An aspartate sits in a loop of the target, the Lj965 prophage protein, presenting a negative charge beside a patch of hydrophobic side chains. The binder facing it is a nanobody. Every structure and binding effect described here is computed, and none is measured.

Target sequence: MLTQTEADALIAMRKHFRSSHNISLLPGVDETYELIGTDHREGFFLDLWRGTIRLSKYKLQTRGRMIIVLVRLDINGAPHTNPDGQKLDGTHIHIYREGFEDKWAFPVDPAVFRNIDNVGTTFEDFCLFCHIEEIPPYQEVLL

Starting nanobody: QVQLVESGGGLVQPGRSLRLSCAASGYTISGVLMAWYRQAPGKQRELVASIFNVDRTYYADSVKGRFTISRDNGKNTVYLQMNSLKPEDTAVYYCNVWFGEYWGQGTQVTVSS

The two are predicted to dock like this:
Amino acid sequence: MLTQTEADALIAMRKHFRSSHNISLLPGVDETYELIGTDHREGFFLDLWRGTIRLSKYKLQTRGRMIIVLVRLDINGAPHTNPDGQKLDGTHIHIYREGFEDKWAFPVDPAVFRNIDNVGTTFEDFCLFCHIEEIPPYQEVLL
Amino acid sequence: QVQLVESGGGLVQPGRSLRLSCAASGYTISGVLMAWYRQAPGKQRELVASIFNVDRTYYADSVKGRFTISRDNGKNTVYLQMNSLKPEDTAVYYCNVWFGEYWGQGTQVTVSS
Repeated sequence: MLTQTEADALIAMRKHFRSSHNISLLPGVDETYELIGTDHREGFFLDLWRGTIRLSKYKLQTRGRMIIVLVRLDINGAPHTNPDGQKLDGTHIHIYREGFEDKWAFPVDPAVFRNIDNVGTTFEDFCLFCHIEEIPPYQEVLL
Repeated sequence: QVQLVESGGGLVQPGRSLRLSCAASGYTISGVLMAWYRQAPGKQRELVASIFNVDRTYYADSVKGRFTISRDNGKNTVYLQMNSLKPEDTAVYYCNVWFGEYWGQGTQVTVSS
């Protein structure tokens, strides 16, 4: 459980990949990558999931303190209902709220996410939003 | 604690300009999403413009070409330059950080002859 001040600090902390391995954004990916904060003490995880049947359906997620979801972007997923009863379609972003975990979601802002139909562009925009730097090469299609 | 203070609103004639300011304290605005929303009487609050990082911007169709969002990281302030104002721009304008996490109290803009 995080205070909102702690969560905001973890979201804003600059993060690097622990490994230089290439990133998979291929259909059917279900992978977790380890990150390290620039303070060299906070660990994070980047979780990537992409559908096999609906290739435009995917989820990108940053966790801190081992298990706490800080930010989750859902694209073409299930609809969501916020704690206050507001309904959102299957494309939305969850941001940690003290007392609510990851249950609050918001519409995707076009200044942040320029092209959600392109998983590669969206991955880069998600990393920028979460302050994940020095992204390794990634692959989004097989040849 | 985070505080956002809007200013620069007022009563103006159609076709005139206003510049809104949103000064932030307790929070550094560089590298994050900042937005201006507005709410007219009897309407839902709507996104007007947003700025992310240094130069990524978005504008609602109703204001595109007339409004410009910008920021001054040295003053920790976000601006909305509103040109060619129309009566339909009349609303309370709110500054926002982090998808609605932090809001100001708003500043009234009234465009009327």

Numbering is sequential along each chain, not by an antibody scheme. That aspartate, target Asp109, meets binder Leu33 and Ser50. The binder's CDR2 loop lies against the target loop around Val112, while CDR3 reaches target Asp8, Arg97 and Phe129. Each variant is built on the template, the best design so far.

## Variant 1

Problem: What does R56V do in CDR2?

Solution: Predicted affinity falls sharply. Binder Arg56, although near the like-charged target Arg114, forms a salt bridge with target Asp125 and a hydrogen bond to the target's Val112 backbone. Valine can make neither, which may explain why the variant cannot be placed reliably.

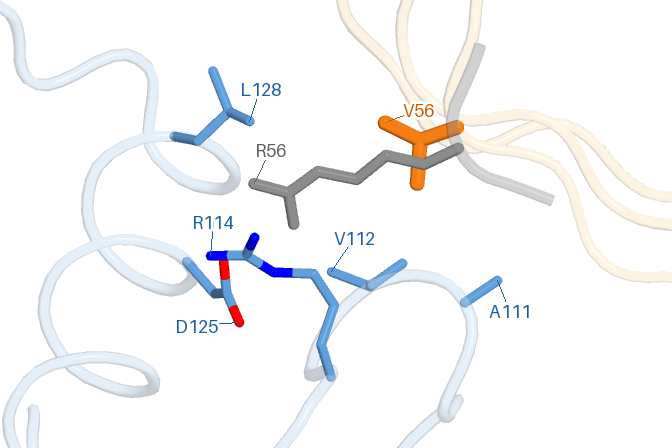
R56V near target Val112, Arg114 and Asp125, with the old side chain gray, the new one orange and target residues blue. Here and below, any dashes link polar atoms that lie close in one sampled model; the description keeps to bonds found in a majority of the models.

## Variant 2

Problem: How does F52L, a smaller hydrophobic residue in CDR2, fare?

Solution: It is predicted to weaken binding greatly. The phenylalanine rests against target Ala111, Val112, Leu128 and Phe129, whereas leucine retains only Val112. The ring apparently bridges loop and helix.

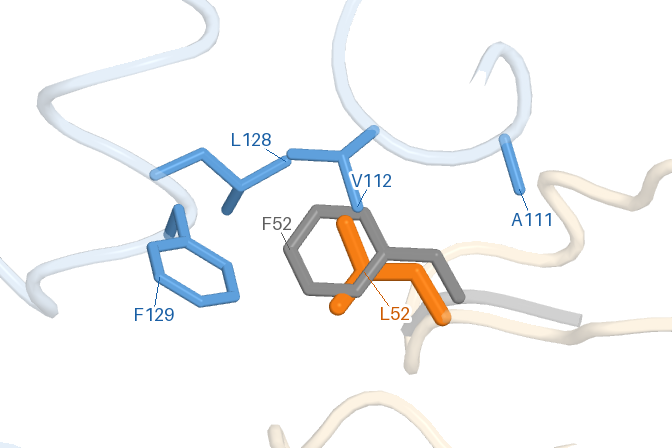
F52L beside target Ala111, Val112, Leu128 and Phe129.

## Variant 3

Problem: What follows from combining L33K in CDR1 with F52L and R56F?

Solution: Predicted affinity falls steeply, and no dependable binding mode emerges. Lysine puts a charge where binder Leu33 touches target Asp109 and Val112, while R56F removes the salt-bridging group. F52L is costly alone, so the others' shares are unknown.

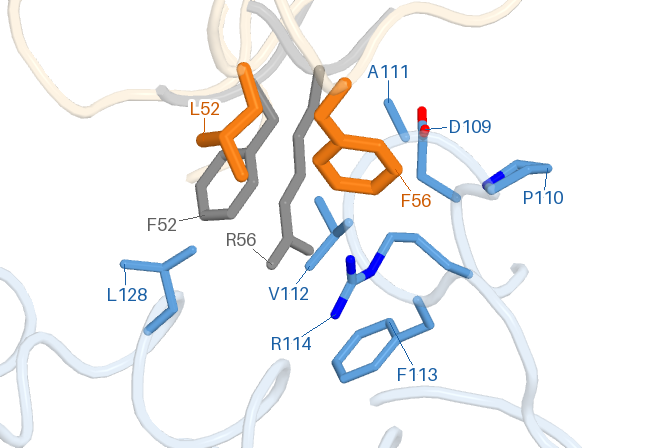
R56F and F52L, laid onto the template's pose, near target Val112, Arg114 and Leu128.

## Variant 4

Problem: What happens when S50A removes a hydroxyl from CDR2?

Solution: The substitution is predicted to be very harmful. Serine hydrogen-bonds to target Asp109, and with alanine the binder's placement becomes uncertain. The carboxylate probably needs a polar partner when covered.

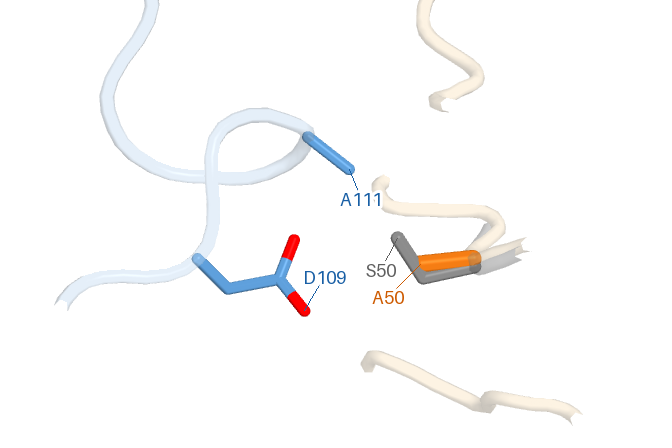
S50A, laid onto the template's pose, beside target Asp109 and Ala111.

## Variant 5

Problem: How does T57I in CDR2 combine with W98I and E101L in CDR3?

Solution: Predicted affinity rises, and this becomes the template. Binder position 57 only grazes target Ala111 either way. Binder Ile98 gives up tryptophan's packing against target Ile11 and Phe129 but keeps the backbone hydrogen bond to target Arg97. Binder Leu101 still touches target Gln4 and Arg97, shedding both glutamate's salt bridge to Arg97 and its like charge near target Asp8. Less repulsion may help, but no substitution is tested alone.

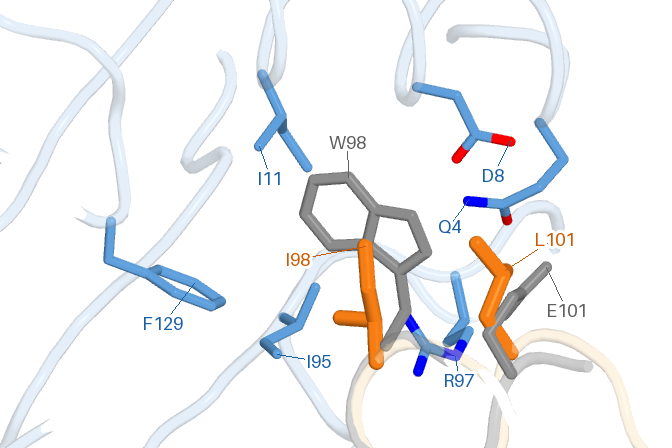
W98I and E101L among target Gln4, Asp8, Ile11, Arg97 and Phe129.

## Variant 6

Problem: What does the small, polar replacement L101S do?

Solution: It is predicted to weaken binding. Leucine lies against target Gln4 and Arg97, while serine merely brushes target Ile95, Arg97 and Phe106. Binder Ile98 trades its backbone hydrogen bond for contact with target Ile95, and binder Tyr27 reaches target Asp8. These gains seemingly cannot replace leucine's packing.

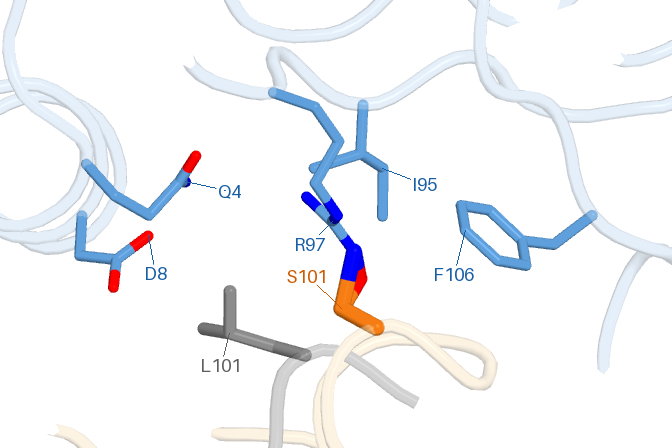
L101S near target Gln4, Ile95, Arg97 and Phe106.

## Variant 7

Problem: What is the effect of V32T, which swaps a methyl for a hydroxyl in CDR1?

Solution: It is predicted to be helpful and joins the template. Neither residue touches the target consistently, so direct contacts offer no explanation. Elsewhere, binder Tyr27 gains target Asp8, and binder Phe99 exchanges target Ile95 for Val108 and Val112. Binder Ile98 loses its hydrogen bond to target Arg97, and binder Leu101 leaves target Gln4.

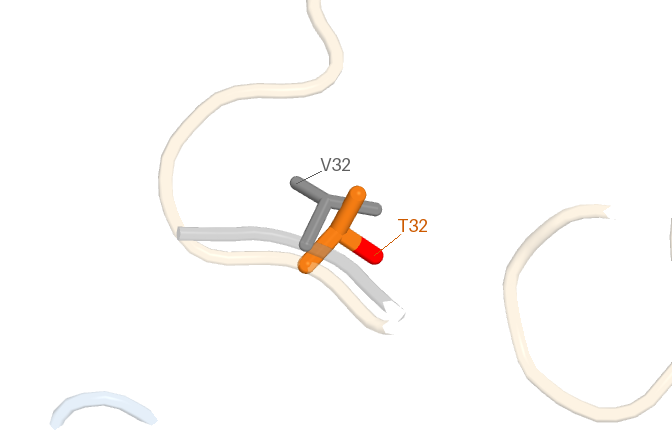
V32T, with no target residue close enough to draw.

## Variant 8

Problem: How does CDR3 respond to F99N?

Solution: Predicted affinity falls. The phenylalanine nestles among target Ile93, Phe106, Val108, Asp109, Val112, Phe113 and Phe129, while asparagine meets only target Ile95 and Phe106. A polar amide probably suits these largely hydrophobic surroundings poorly.

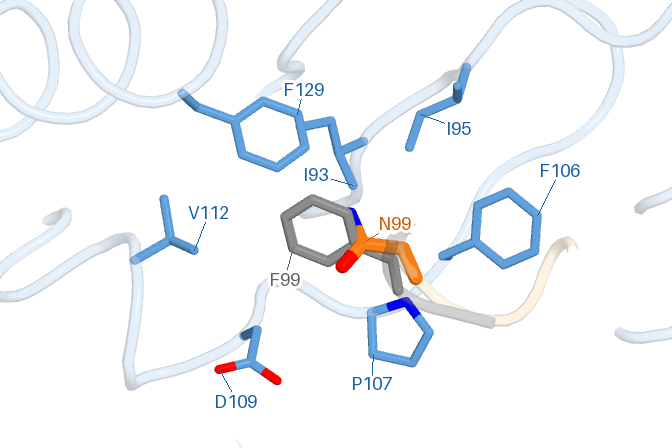
F99N among target Ile93, Ile95, Phe106 and Phe129.

## Variant 9

Problem: What comes of Y58L in CDR2?

Solution: Binding is predicted to weaken. Tyrosine covers target Pro110 and Ala111, but leucine reaches only Pro110, suggesting that a flat ring fits this loop better. Binder Phe99 also shifts from target Val108, Val112 and Phe113 toward Ile95.

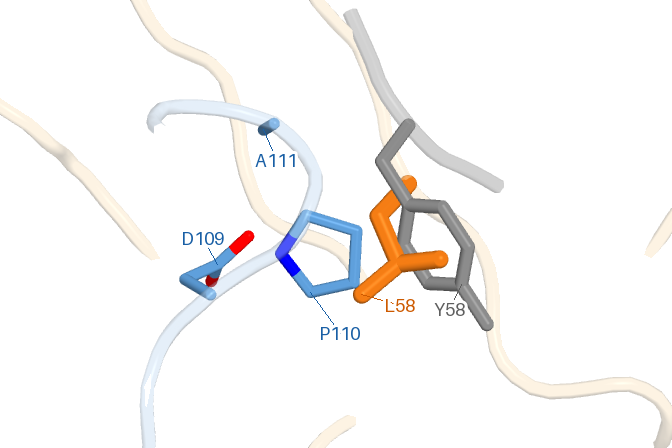
Y58L beside target Asp109, Pro110 and Ala111.

## Variant 10

Problem: What happens when F99V puts a short, branched side chain in CDR3?

Solution: It is predicted to strengthen binding, giving a new template. Valine gives up most of the ring's contacts, keeping target Phe129 and adding target Ile11. Binder Ile98 and Leu101 both settle against target Phe106, although Leu101 loses a backbone hydrogen bond to target Arg97. A compact hydrophobic residue may let its neighbours fit better.

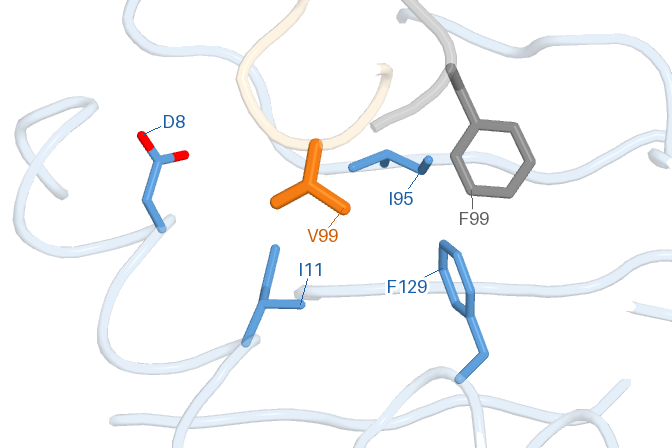
F99V, with the old binder laid onto the new pose, near target Ile11, Ile95 and Phe129.

## Variant 11

Problem: How does V99S compare at the same position?

Solution: Predicted affinity falls sharply. Serine touches target Phe106 instead of Ile11 and Phe129, and binder Ile98 loses its own contact with Phe106. Together with the asparagine result, this suggests that the position needs nonpolar character and that smallness is not enough.

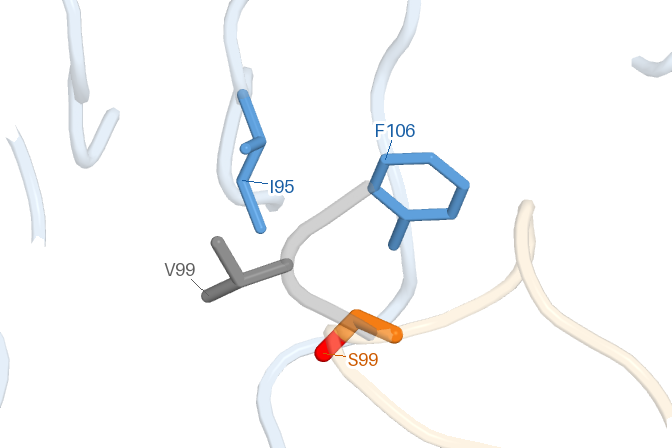
V99S, with the old binder laid onto the new pose, near target Ile95 and Phe106.

## Variant 12

Problem: What does R56Y, a large, polar aromatic replacement, do in CDR2?

Solution: It is predicted to be very harmful. The salt bridge to target Asp125 is no longer possible, and no trustworthy arrangement results. Valine and tyrosine both fare badly here, so arginine's charge and reach probably matter more than bulk.

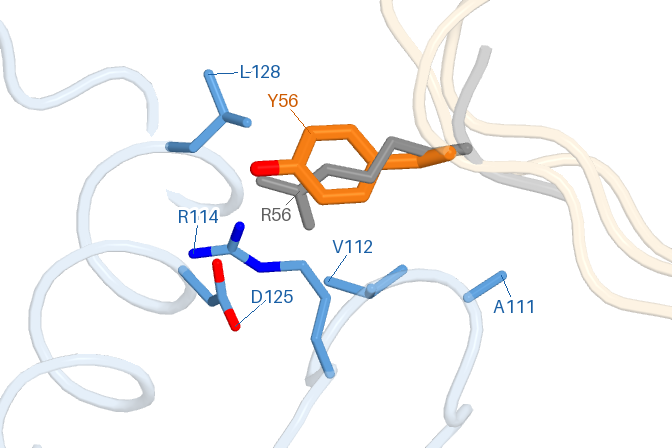
R56Y near target Val112, Arg114 and Asp125.

## Variant 13

Problem: What is the effect of F52V in CDR2?

Solution: Binding is predicted to weaken severely, and the complex has no reliable geometry. Valine, shorter even than leucine, presumably cannot stretch from target Ala111 and Val112 to Leu128 and Phe129 as the ring does.

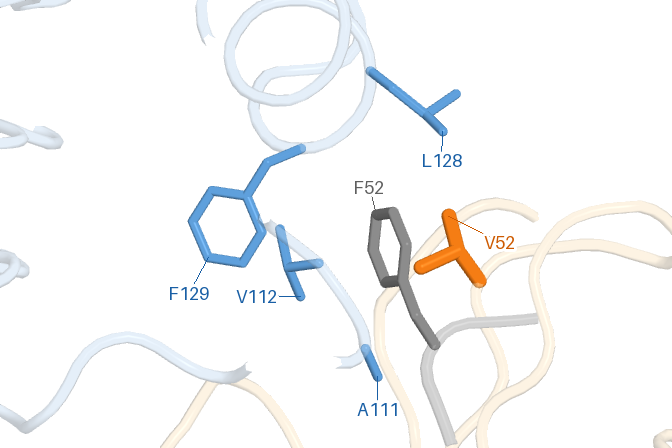
F52V beside target Ala111, Val112, Leu128 and Phe129.

## Variant 14

Problem: How do G100E, L101E and Y102F act together in CDR3?

Solution: Predicted affinity falls steeply, leaving the binder's position unresolved. In the template, Gly100 skims target Gln4, Asp8 and Arg97, Leu101 touches target Phe106, and Tyr102 hydrogen-bonds to target Asp8. The glutamates may repel Asp8, and phenylalanine lacks the hydroxyl, but these effects cannot be separated.

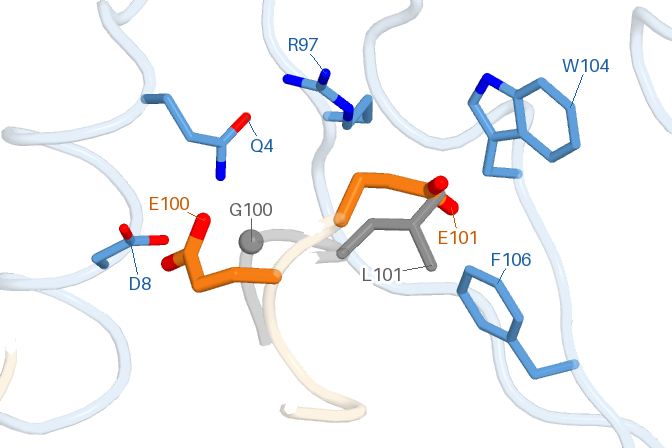
L101E and G100E, laid onto the template's pose, near target Gln4, Asp8, Arg97 and Phe106.

## Variant 15

Problem: What does G100D do on its own?

Solution: It is predicted to weaken binding greatly. Where glycine hardly meets the target, aspartate touches target Phe106. However, binder Tyr27 leaves target Asp8, binder Ile98 leaves target Ile95, and binder Gly31 loses its backbone hydrogen bond to target His131. Repulsion from Asp8 or the loss of glycine's flexibility could be responsible.

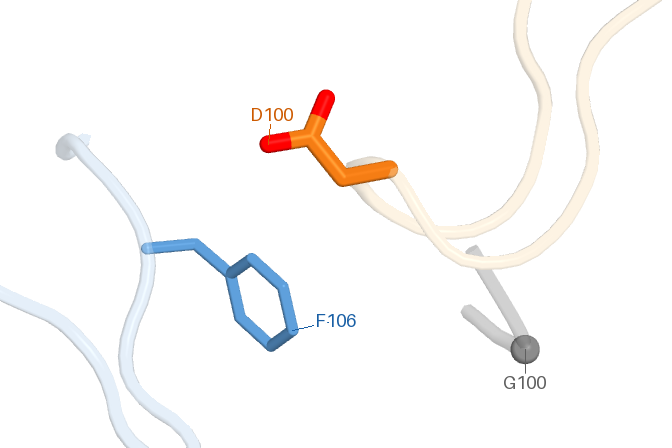
G100D, with the old binder laid onto the new pose, beside target Phe106.

## What the target wants

Variant 10 is the best design, carrying V32T, T57I, W98I, F99V and E101L. Its predicted affinity is far above that of the starting nanobody, and its interface is modelled with confidence.

Final sequence: QVQLVESGGGLVQPGRSLRLSCAASGYTISGTLMAWYRQAPGKQRELVASIFNVDRIYYADSVKGRFTISRDNGKNTVYLQMNSLKPEDTAVYYCNVIVGLYWGQGTQVTVSS

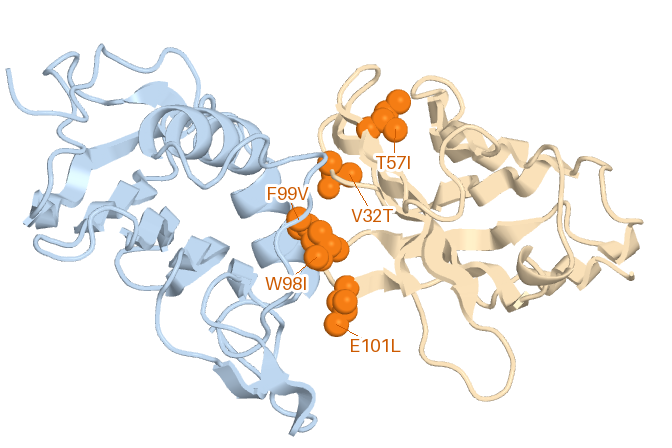
The final complex, with the target pale blue, the binder pale orange and side chains that differ from the start as orange spheres.

The predictions favor keeping the binder's CDR2 anchors: the Ser50 hydroxyl for target Asp109, the long, positive Arg56 for target Asp125, the Phe52 ring between target Val112 and Phe129, and the Tyr58 ring over target Pro110 and Ala111.

In CDR3 they favor aliphatic side chains, with binder Val99 against target Ile11 and Phe129, and binder Ile98 and Leu101 against target Phe106. Binder Tyr102 supplies a hydrogen bond to target Asp8, though its contribution is not isolated. Binder Thr32 in CDR1 is favored, apparently for indirect reasons.

The predictions argue against trimming the CDR2 anchors, neutralizing binder position 56, placing small polar residues at 99 or 101, and replacing Gly100 with an acidic residue.